# Side-chain replacements in a minibinder against a phosphotyrosine phosphatase

The target was the low molecular weight phosphotyrosine protein phosphatase of Mageeibacillus indolicus.

Target sequence: MKIIFVCTGNTCRSPMATALFRQAVNEAGRTDIEVSGAGLAAFEGQAAADAAIRIMREDYGLDLTDHRAKNLTVDMCSEADYIFTMTESQADALRRYLPIKVKAEITSLGKFCQGKDCDIADPYGGDDKVYRAVAGELKQLVTVALTKI

Starting binder: QSILEKYEKKFAKLKKELVAVKKIGNKKERKELLKELYEKAIRLVFQVYSEARRAEDDDDGDEEVEELEELAEQLKEFLDYIEELLSQ

Predicted starting complex, target first:
Amino acid sequence: MKIIFVCTGNTCRSPMATALFRQAVNEAGRTDIEVSGAGLAAFEGQAAADAAIRIMREDYGLDLTDHRAKNLTVDMCSEADYIFTMTESQADALRRYLPIKVKAEITSLGKFCQGKDCDIADPYGGDDKVYRAVAGELKQLVTVALTKI
Amino acid sequence: QSILEKYEKKFAKLKKELVAVKKIGNKKERKELLKELYEKAIRLVFQVYSEARRAEDDDDGDEEVEELEELAEQLKEFLDYIEELLSQ
């Protein structure tokens, strides 16, 4: 089973979601789930935001220093079983512009977990308090997502 | 100068690439280059879409949003055309 977390730049929300979900998968003993992240409009090779690296290390013991941003590709989408976006508008864009051959369930993470639009705010330009809040929200949501797949 | 002009230039480049790719006689080579062009167009439409969403947050952004959304629709038509060529 292949899962992709998608945000705009692949430097803040999707790297944090990917790491948190992978931690939950490992803790649940699931060996059948592969997790990755990508951006809709990433600068390829860009590192994760400094605050994301710091918060993930401090609060979760997760190391993002080797993360390099990449764009979502058609091949990644074709292989995925789930594509979780950070906002519903991003999910709508994927549904509109991707080829119809995509087997994946495309949805925002908030809607998948809570049954209603619950967009995950972009922490870009924020301080550690903003990043910590977003990471906590992502932790809760990815934990719920794991129980539903 | 403007974000819209930047994306219009990128789209114009993709359209020129398509003209060149269609002239390639080797079918296998043409198909591979069409796939590469499709990937470039996908990234561009997501860039244009993302900028339109940013422009919606600006009080003065209504004209820019409309222009970016129109460009996204032109890119959708371009993507559909490449898909048709790939199916042949």
């Amino acid at each position: 089973m292949k899962i992709i977390f998608v945000c705009t730049g692949n430097t803040c929300r999707s790297p944090m979601a990917t790491a948190l979900f992978r931690q939950a998968v490992n803790e649940a003993g699931r060996t059948d789930i592969e997790v990755s992240g990508a951006g809709l409009a990433a600068f390829e090779g860009q590192a994760a935001a400094d605050a994301a690296i710091r918060i993930m290390r401090e609060d979760y013991g997760l190391d993002l220093t080797d993360h390099r941003a990449k764009n979502l590709t058609v091949d990644m989408c074709s292989e995925a079983d789930y594509i979780f976006t950070m906002t519903e508008s991003q999910a709508d864009a994927l549904r509109r512009y991707l080829p119809i051959k995509v087997k994946a369930e495309i949805t925002s993470l908030g809607k998948f977990c809570q049954g209603k639009d619950c967009d995950i705010a972009d922490p870009y330009g924020g301080d550690d308090k903003v990043y910590r809040a977003v990471a906590g929200e992502l932790k809760q949501l990815v934990t719920v997502a794991l129980t539903k797949i | 100068q403007s974000i819209l002009e930047k994306y219009e230039k990128k789209f114009a480049k993709l359209k020129k690439e398509l003209v060149a790719v269609k002239k390639i006689g080797n079918k296998k080579e043409r198909k591979e280059l069409l796939k590469e062009l499709y990937e470039k167009a996908i990234r561009l439409v997501f860039q244009v879409y993302s900028e339109a969403r940013r422009a919606e947050d600006d009080d003065d952004g209504d004209e820019e949003v409309e222009e970016l959304e129109e460009l996204a629709e032109q890119l959708k038509e371009f993507l559909d055309y490449i898909e048709e060529l790939l199916s042949q």

All structures and binding effects described here were calculated, not measured.

## 1. Glu39Leu

In the starting binder, the first template, Glu39 of helix 2 lay against the target's Val74. Replacing it with leucine was predicted to destabilize the complex greatly. The mutant could not be placed reliably, suggesting that this position needed a polar group despite its hydrophobic neighbor.

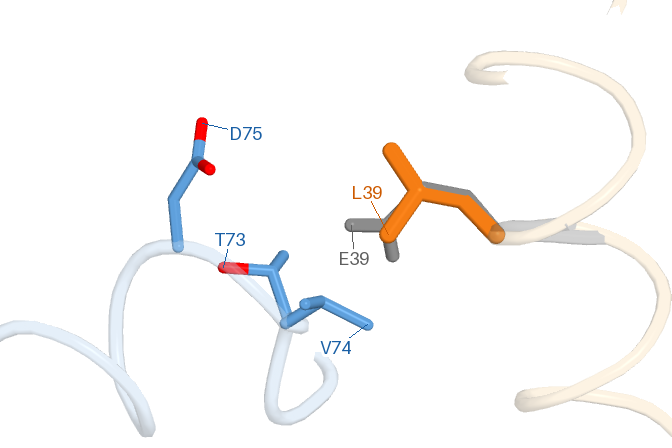
Glu39Leu overlaid on the template's pose near Thr73, Val74 and Asp75, with the old side chain gray, the new one orange and target residues blue. Throughout, dashed lines are the polar contacts of just the one model drawn; a bond that most other predictions lack is treated as absent in the text.

## 2. Tyr49Ala, Ser50Glu and Glu73Gln

The binder's Tyr49 touched the target's Ser89 and Ala93 and hydrogen-bonded to the Ser89 backbone. Its neighbor Ser50 grazed target residues Thr8, Leu40 and Ala41, while Glu73, on helix 3, formed a salt bridge with target Arg96. The triple mutant ranked lower. Its position on the target was uncertain, and the effects of the lost ring and altered charges could not be separated.

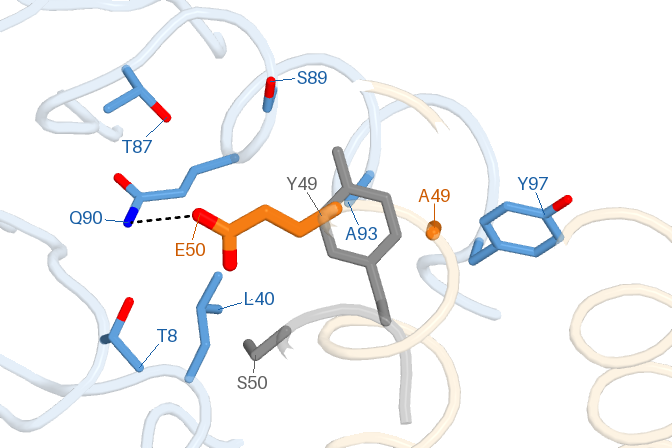
Tyr49Ala and Ser50Glu near target Thr8, Leu40, Ser89 and Ala93.

## 3. Glu39Ile, Tyr49Leu and Ala72Phe

These replacements affected the binder's Glu39, beside target Val74; Tyr49, against target Ser89 and Ala93; and Ala72, just within reach of target Tyr97. The calculation disfavored the combination. No dependable arrangement emerged. Losing the polar groups at 39 and 49 may have mattered, as may the added bulk at 72.

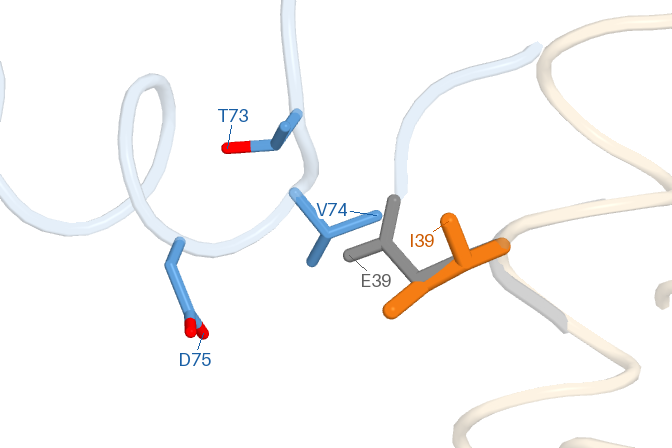
Glu39Ile superposed on the template's pose beside target Thr73, Val74 and Asp75.

## 4. Lys76Met

Lys76, on the binder's helix 3, rested against the target's Tyr97. Methionine here was predicted to diminish binding sharply. The docking was unresolved, but since methionine offers a similar flexible chain, the lysine's amino group had probably contributed.

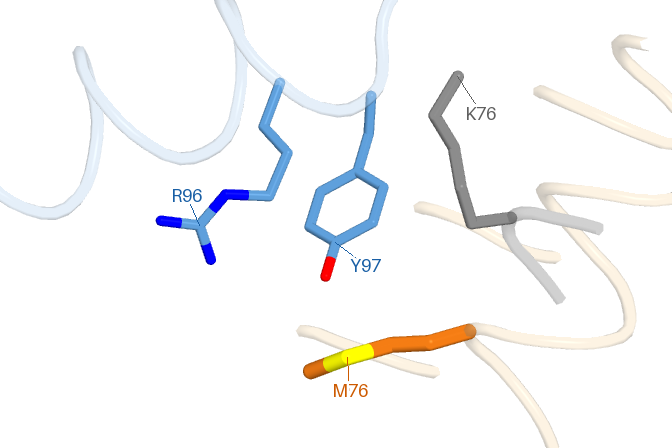
Lys76Met with target Arg96 and Tyr97.

## 5. Tyr49His

Histidine replaced the binder tyrosine that met target Ser89 and Ala93. This mutant ranked lower than the template. It had no well-defined binding mode; perhaps the smaller ring could neither cover the same surface nor reach the Ser89 backbone.

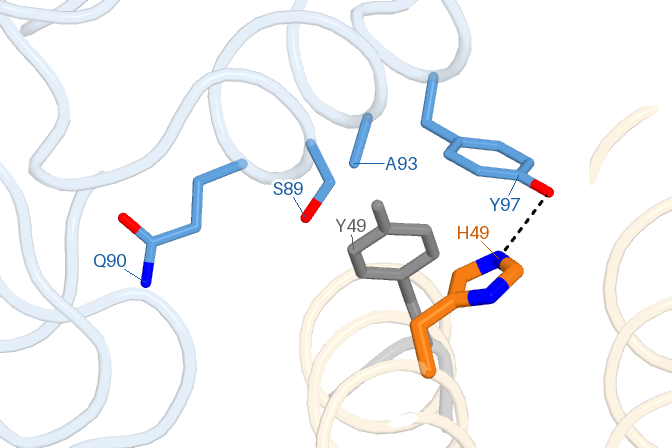
Tyr49His beside target Ser89, Gln90, Ala93 and Tyr97.

## 6. Ser50Val

The binder's Ser50 made only glancing contact with target Thr8, Leu40 and Ala41. Valine was predicted to boost binding greatly, and this mutant became the template. Val50 fitted against Thr8 and Ala41, while the binder's Tyr49 gained contact with target Leu40 and Gln90 and a hydrogen bond to the Gln90 backbone. The branched, nonpolar side chain probably filled space that serine had left open, helping to seat the neighboring ring.

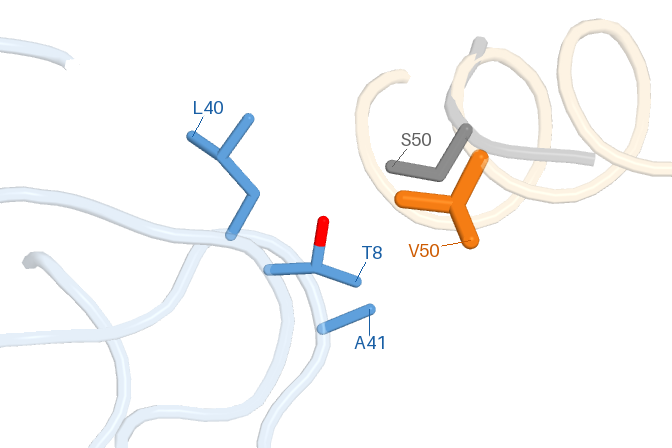
Ser50Val facing target Thr8, Leu40 and Ala41.

## 7. Tyr49Ser

The template's Tyr49 now touched target Leu40, Ser89, Gln90 and Ala93, with hydrogen bonds to Ser89 and Gln90. The calculation strongly disfavored serine. No trustworthy complex was obtained, presumably because a hydroxyl on so short a side chain could not stand in for one carried on a ring.

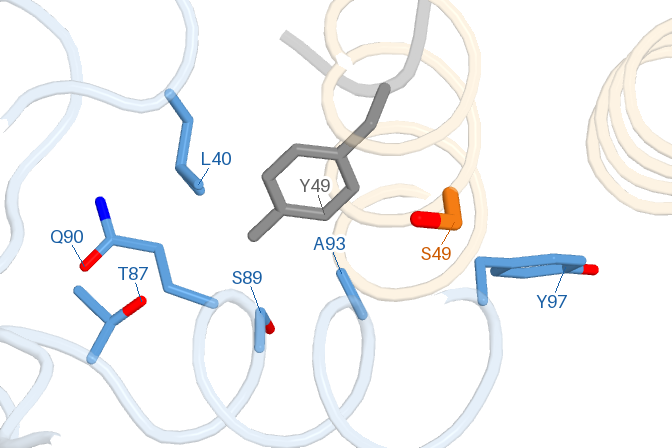
Tyr49Ser amid target Leu40, Ser89, Gln90 and Ala93.

## 8. Leu79Phe

Leu79, on the binder's helix 3, brushed the target's Tyr97. Phenylalanine was predicted to destabilize the complex. The ring reached target Pro99, and the binder's Ile42, Gln47 and Tyr49 found new contacts. However, binder Tyr38 left target Val74, and Tyr49 lost both target Leu40 and its bond to the Ser89 backbone. The bulkier residue seemed to shift the binder at a net cost.

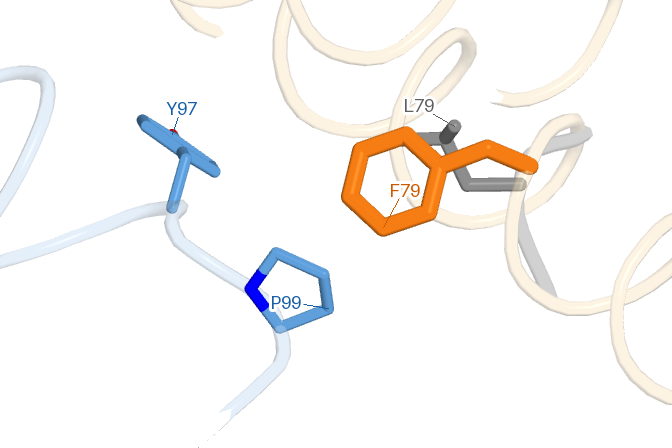
Leu79Phe near target Tyr97 and Pro99, with the template overlaid on the mutant's pose.

## 9. Glu83Gln

Farther along helix 3, the binder's Glu83 leaned on target Pro99. The glutamine mutant ranked higher and was adopted as the template. Gln83 kept that contact and hydrogen-bonded to the backbone of target Ile100, plausibly because an amide can donate a hydrogen bond where a carboxylate cannot. Binder Tyr38 also bonded to the target's Tyr97 backbone and Leu79 settled against that residue, although Phe46 parted from target Ala93.

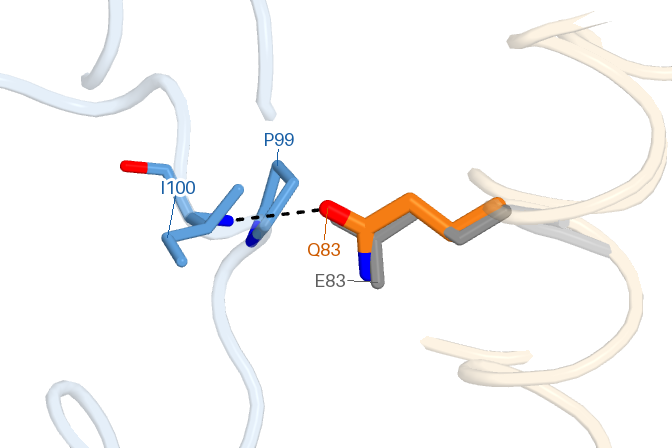
Glu83Gln alongside target Pro99 and Ile100.

## 10. Lys76Arg

In this template, Lys76 lay along target Arg96 and Tyr97 and hydrogen-bonded to the Arg96 backbone. Arginine was predicted to diminish binding. It still touched both residues but lost the hydrogen bond and brought its positive charge close to Arg96; binder Leu79 also slipped off Tyr97. Together with the methionine result, this suggested that the site suited lysine's compact amino group in particular.

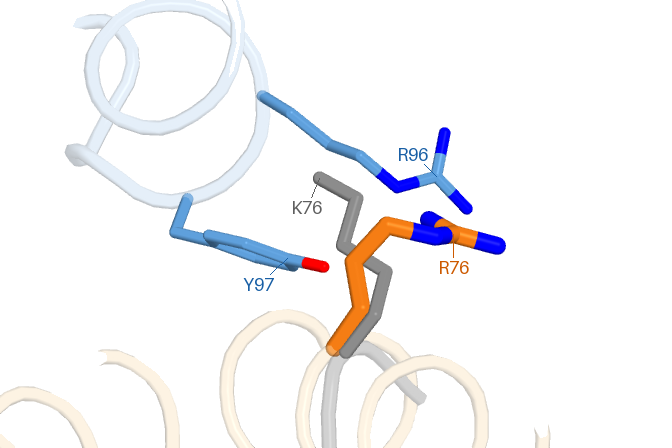
Lys76Arg next to target Arg96 and Tyr97.

## 11. Tyr49Lys

Lysine took the place of the binder's Tyr49, which spanned target Leu40, Ser89, Gln90 and Ala93. The mutant ranked far lower. Its placement was doubtful, and a flexible, charged chain was probably a poor substitute for a broad aromatic surface.

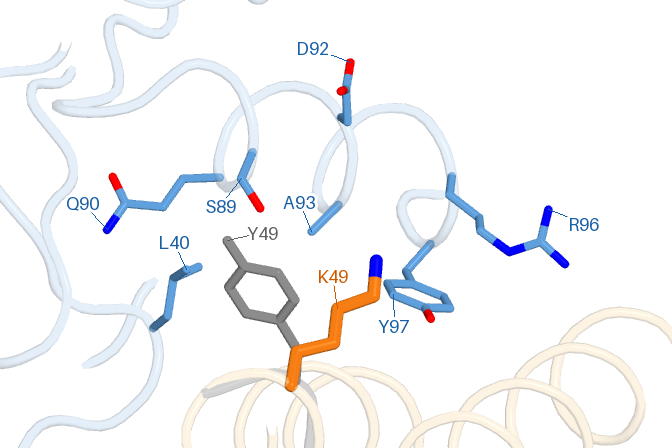
Tyr49Lys laid over the template's pose near target Ser89, Gln90, Ala93 and Arg96.

## 12. Glu73Ala

The binder's Glu73 was paired with the target's Arg96 in a salt bridge. With alanine, the ranking was essentially unchanged, and the template was kept. Ala73 made no lasting contact with the target, so the bridge apparently added little, as is common for ion pairs that compete with water.

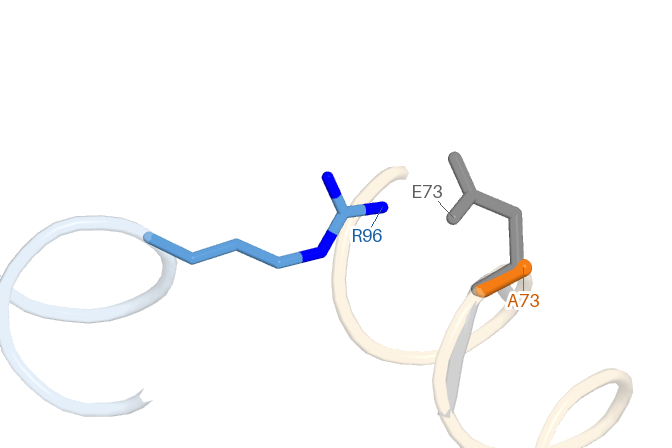
Glu73Ala opposite target Arg96.

## 13. Arg53Tyr, Ala72Leu and Gln83Trp

The binder's Arg53 and Ala72 skimmed target Ser89 and Tyr97, respectively, while Gln83 touched target Pro99 and bonded to the Ile100 backbone. Together, the replacements were predicted to destabilize the complex severely. Tyr53 met Ser89, Leu72 remained peripheral, and Trp83 covered Pro99 and Ile100 without the hydrogen bond. Binder Tyr38 lost its bond to the Tyr97 backbone, and Glu39 left target Val74. Contacts gained elsewhere apparently did not compensate, though no single replacement could be blamed.

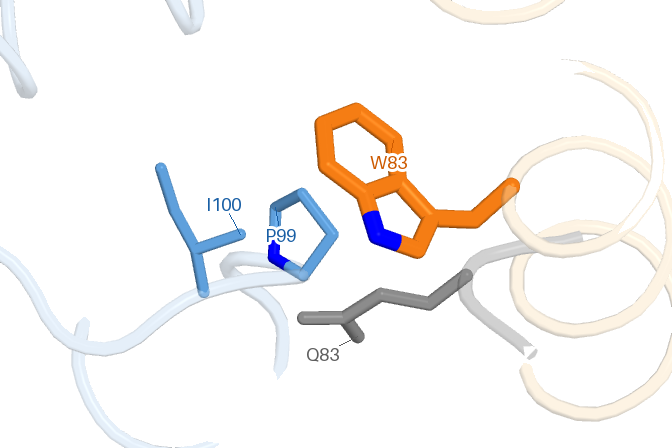
Gln83Trp with target Pro99 and Ile100.

## 14. Arg43Ala

Arg43, on the binder's helix 2, only lightly touched target Asn71 and Thr73. Alanine was heavily disfavored by the calculation. The mutant found no convincing orientation, and arginine's sparse contacts did not explain so large an effect.

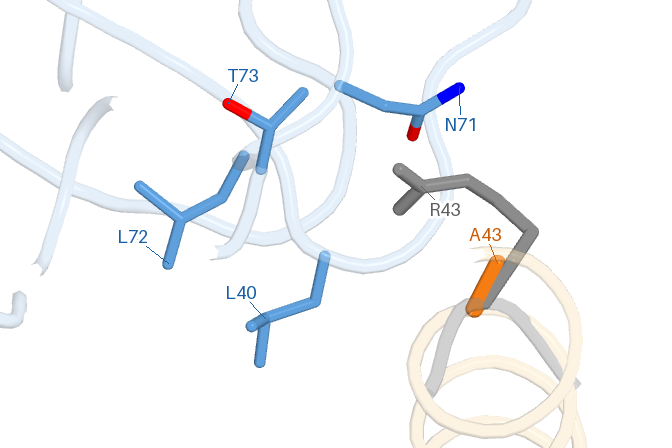
Arg43Ala superposed on the template's pose near target Asn71, Leu72 and Thr73.

## 15. Tyr38Arg, Ile42Phe and Arg43Lys

The binder's Tyr38 touched target Val74 and Pro99 and bonded to the Tyr97 backbone. Ile42 sat against target Val74 and Tyr97, and Arg43 grazed target Asn71 and Thr73. The combination was predicted to stabilize the complex and became the template.

Arg38 stayed against Val74 and Pro99 and formed a salt bridge with target Asp75. Phe42 nestled among target Leu72, Thr73, Val74, Leu94, Leu98 and Pro99, and Lys43 rested on Asn71. Binder Phe46, Ala72 and Leu79 gained contacts, while Tyr49 lost some and Lys76 gave up its backbone hydrogen bond. A better-filled hydrophobic hollow and a new ion pair were plausible causes, but neither was tested alone.

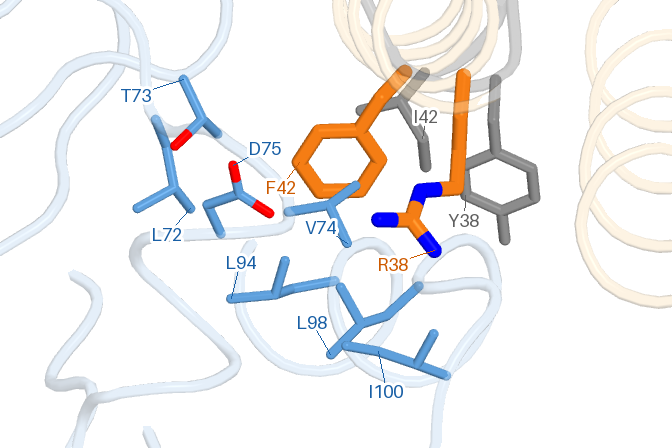
Ile42Phe and Tyr38Arg near target Leu72, Val74, Asp75, Leu94 and Leu98.

## 16. Tyr49Trp

The binder's Tyr49 now lay against target Gln90 and Ala93 and hydrogen-bonded to Ser89 and Gln90. Tryptophan left predicted binding about the same, and tyrosine was retained. Trp49 lacked those bonds but spread across target Ser89, Gln90, Ala93 and Tyr97, so wider aromatic contact probably offset their loss.

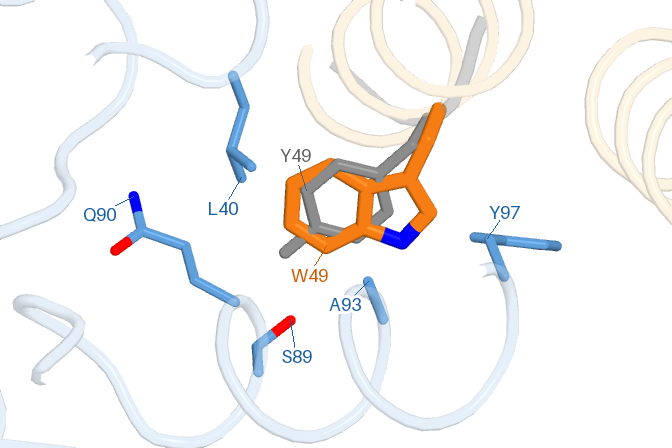
Tyr49Trp among target Ser89, Gln90, Ala93 and Tyr97.

## The resulting design

Mutant 15 was the best overall, carrying Tyr38Arg, Ile42Phe, Arg43Lys, Ser50Val and Glu83Gln. It ranked far higher than the starting binder, and its interface was modelled with confidence.

Final binder: QSILEKYEKKFAKLKKELVAVKKIGNKKERKELLKELREKAFKLVFQVYVEARRAEDDDDGDEEVEELEELAEQLKEFLDYIQELLSQ

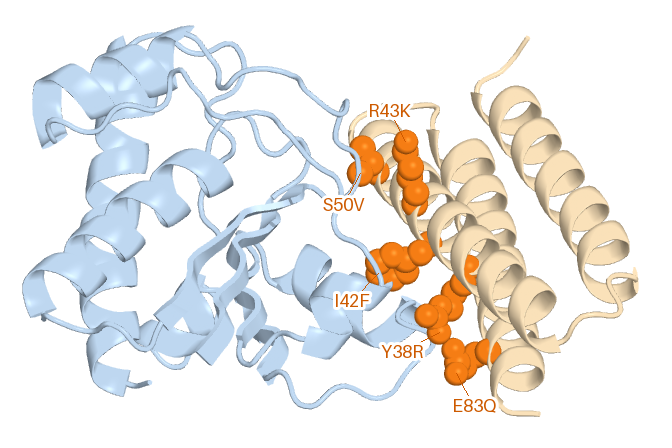
The final complex, with the target pale blue, the binder pale orange and side chains that differ from the start as orange spheres.

## What this target wants from a binder

The predictions favored a nonpolar center on the binder's helix 2: Phe42 among target Val74, Leu94 and Leu98, Val45 and Phe46 against target Tyr97, and a small hydrophobe at 50 facing target Thr8 and Ala41. Binder position 49 called for a large aromatic, tyrosine or tryptophan, beside target Ser89, Gln90 and Ala93.

Around this center, the calculations preferred polar side chains able to reach the target's backbone. These included Gln83, near target Ile100, and Glu39, which in the final model bonded to the backbone of target Val74 and Asp75 despite the nearby like charge. Lysine was the preferred residue at binder position 76, beside target Arg96 and Tyr97. Arg38, Phe42 and Lys43 were supported only as a group, and the salt bridge from Glu73 appeared dispensable.

The predictions argued against aliphatic residues at binder position 39, alanine at 43, smaller or nonaromatic residues at 49, methionine or arginine at 76, and phenylalanine at 79.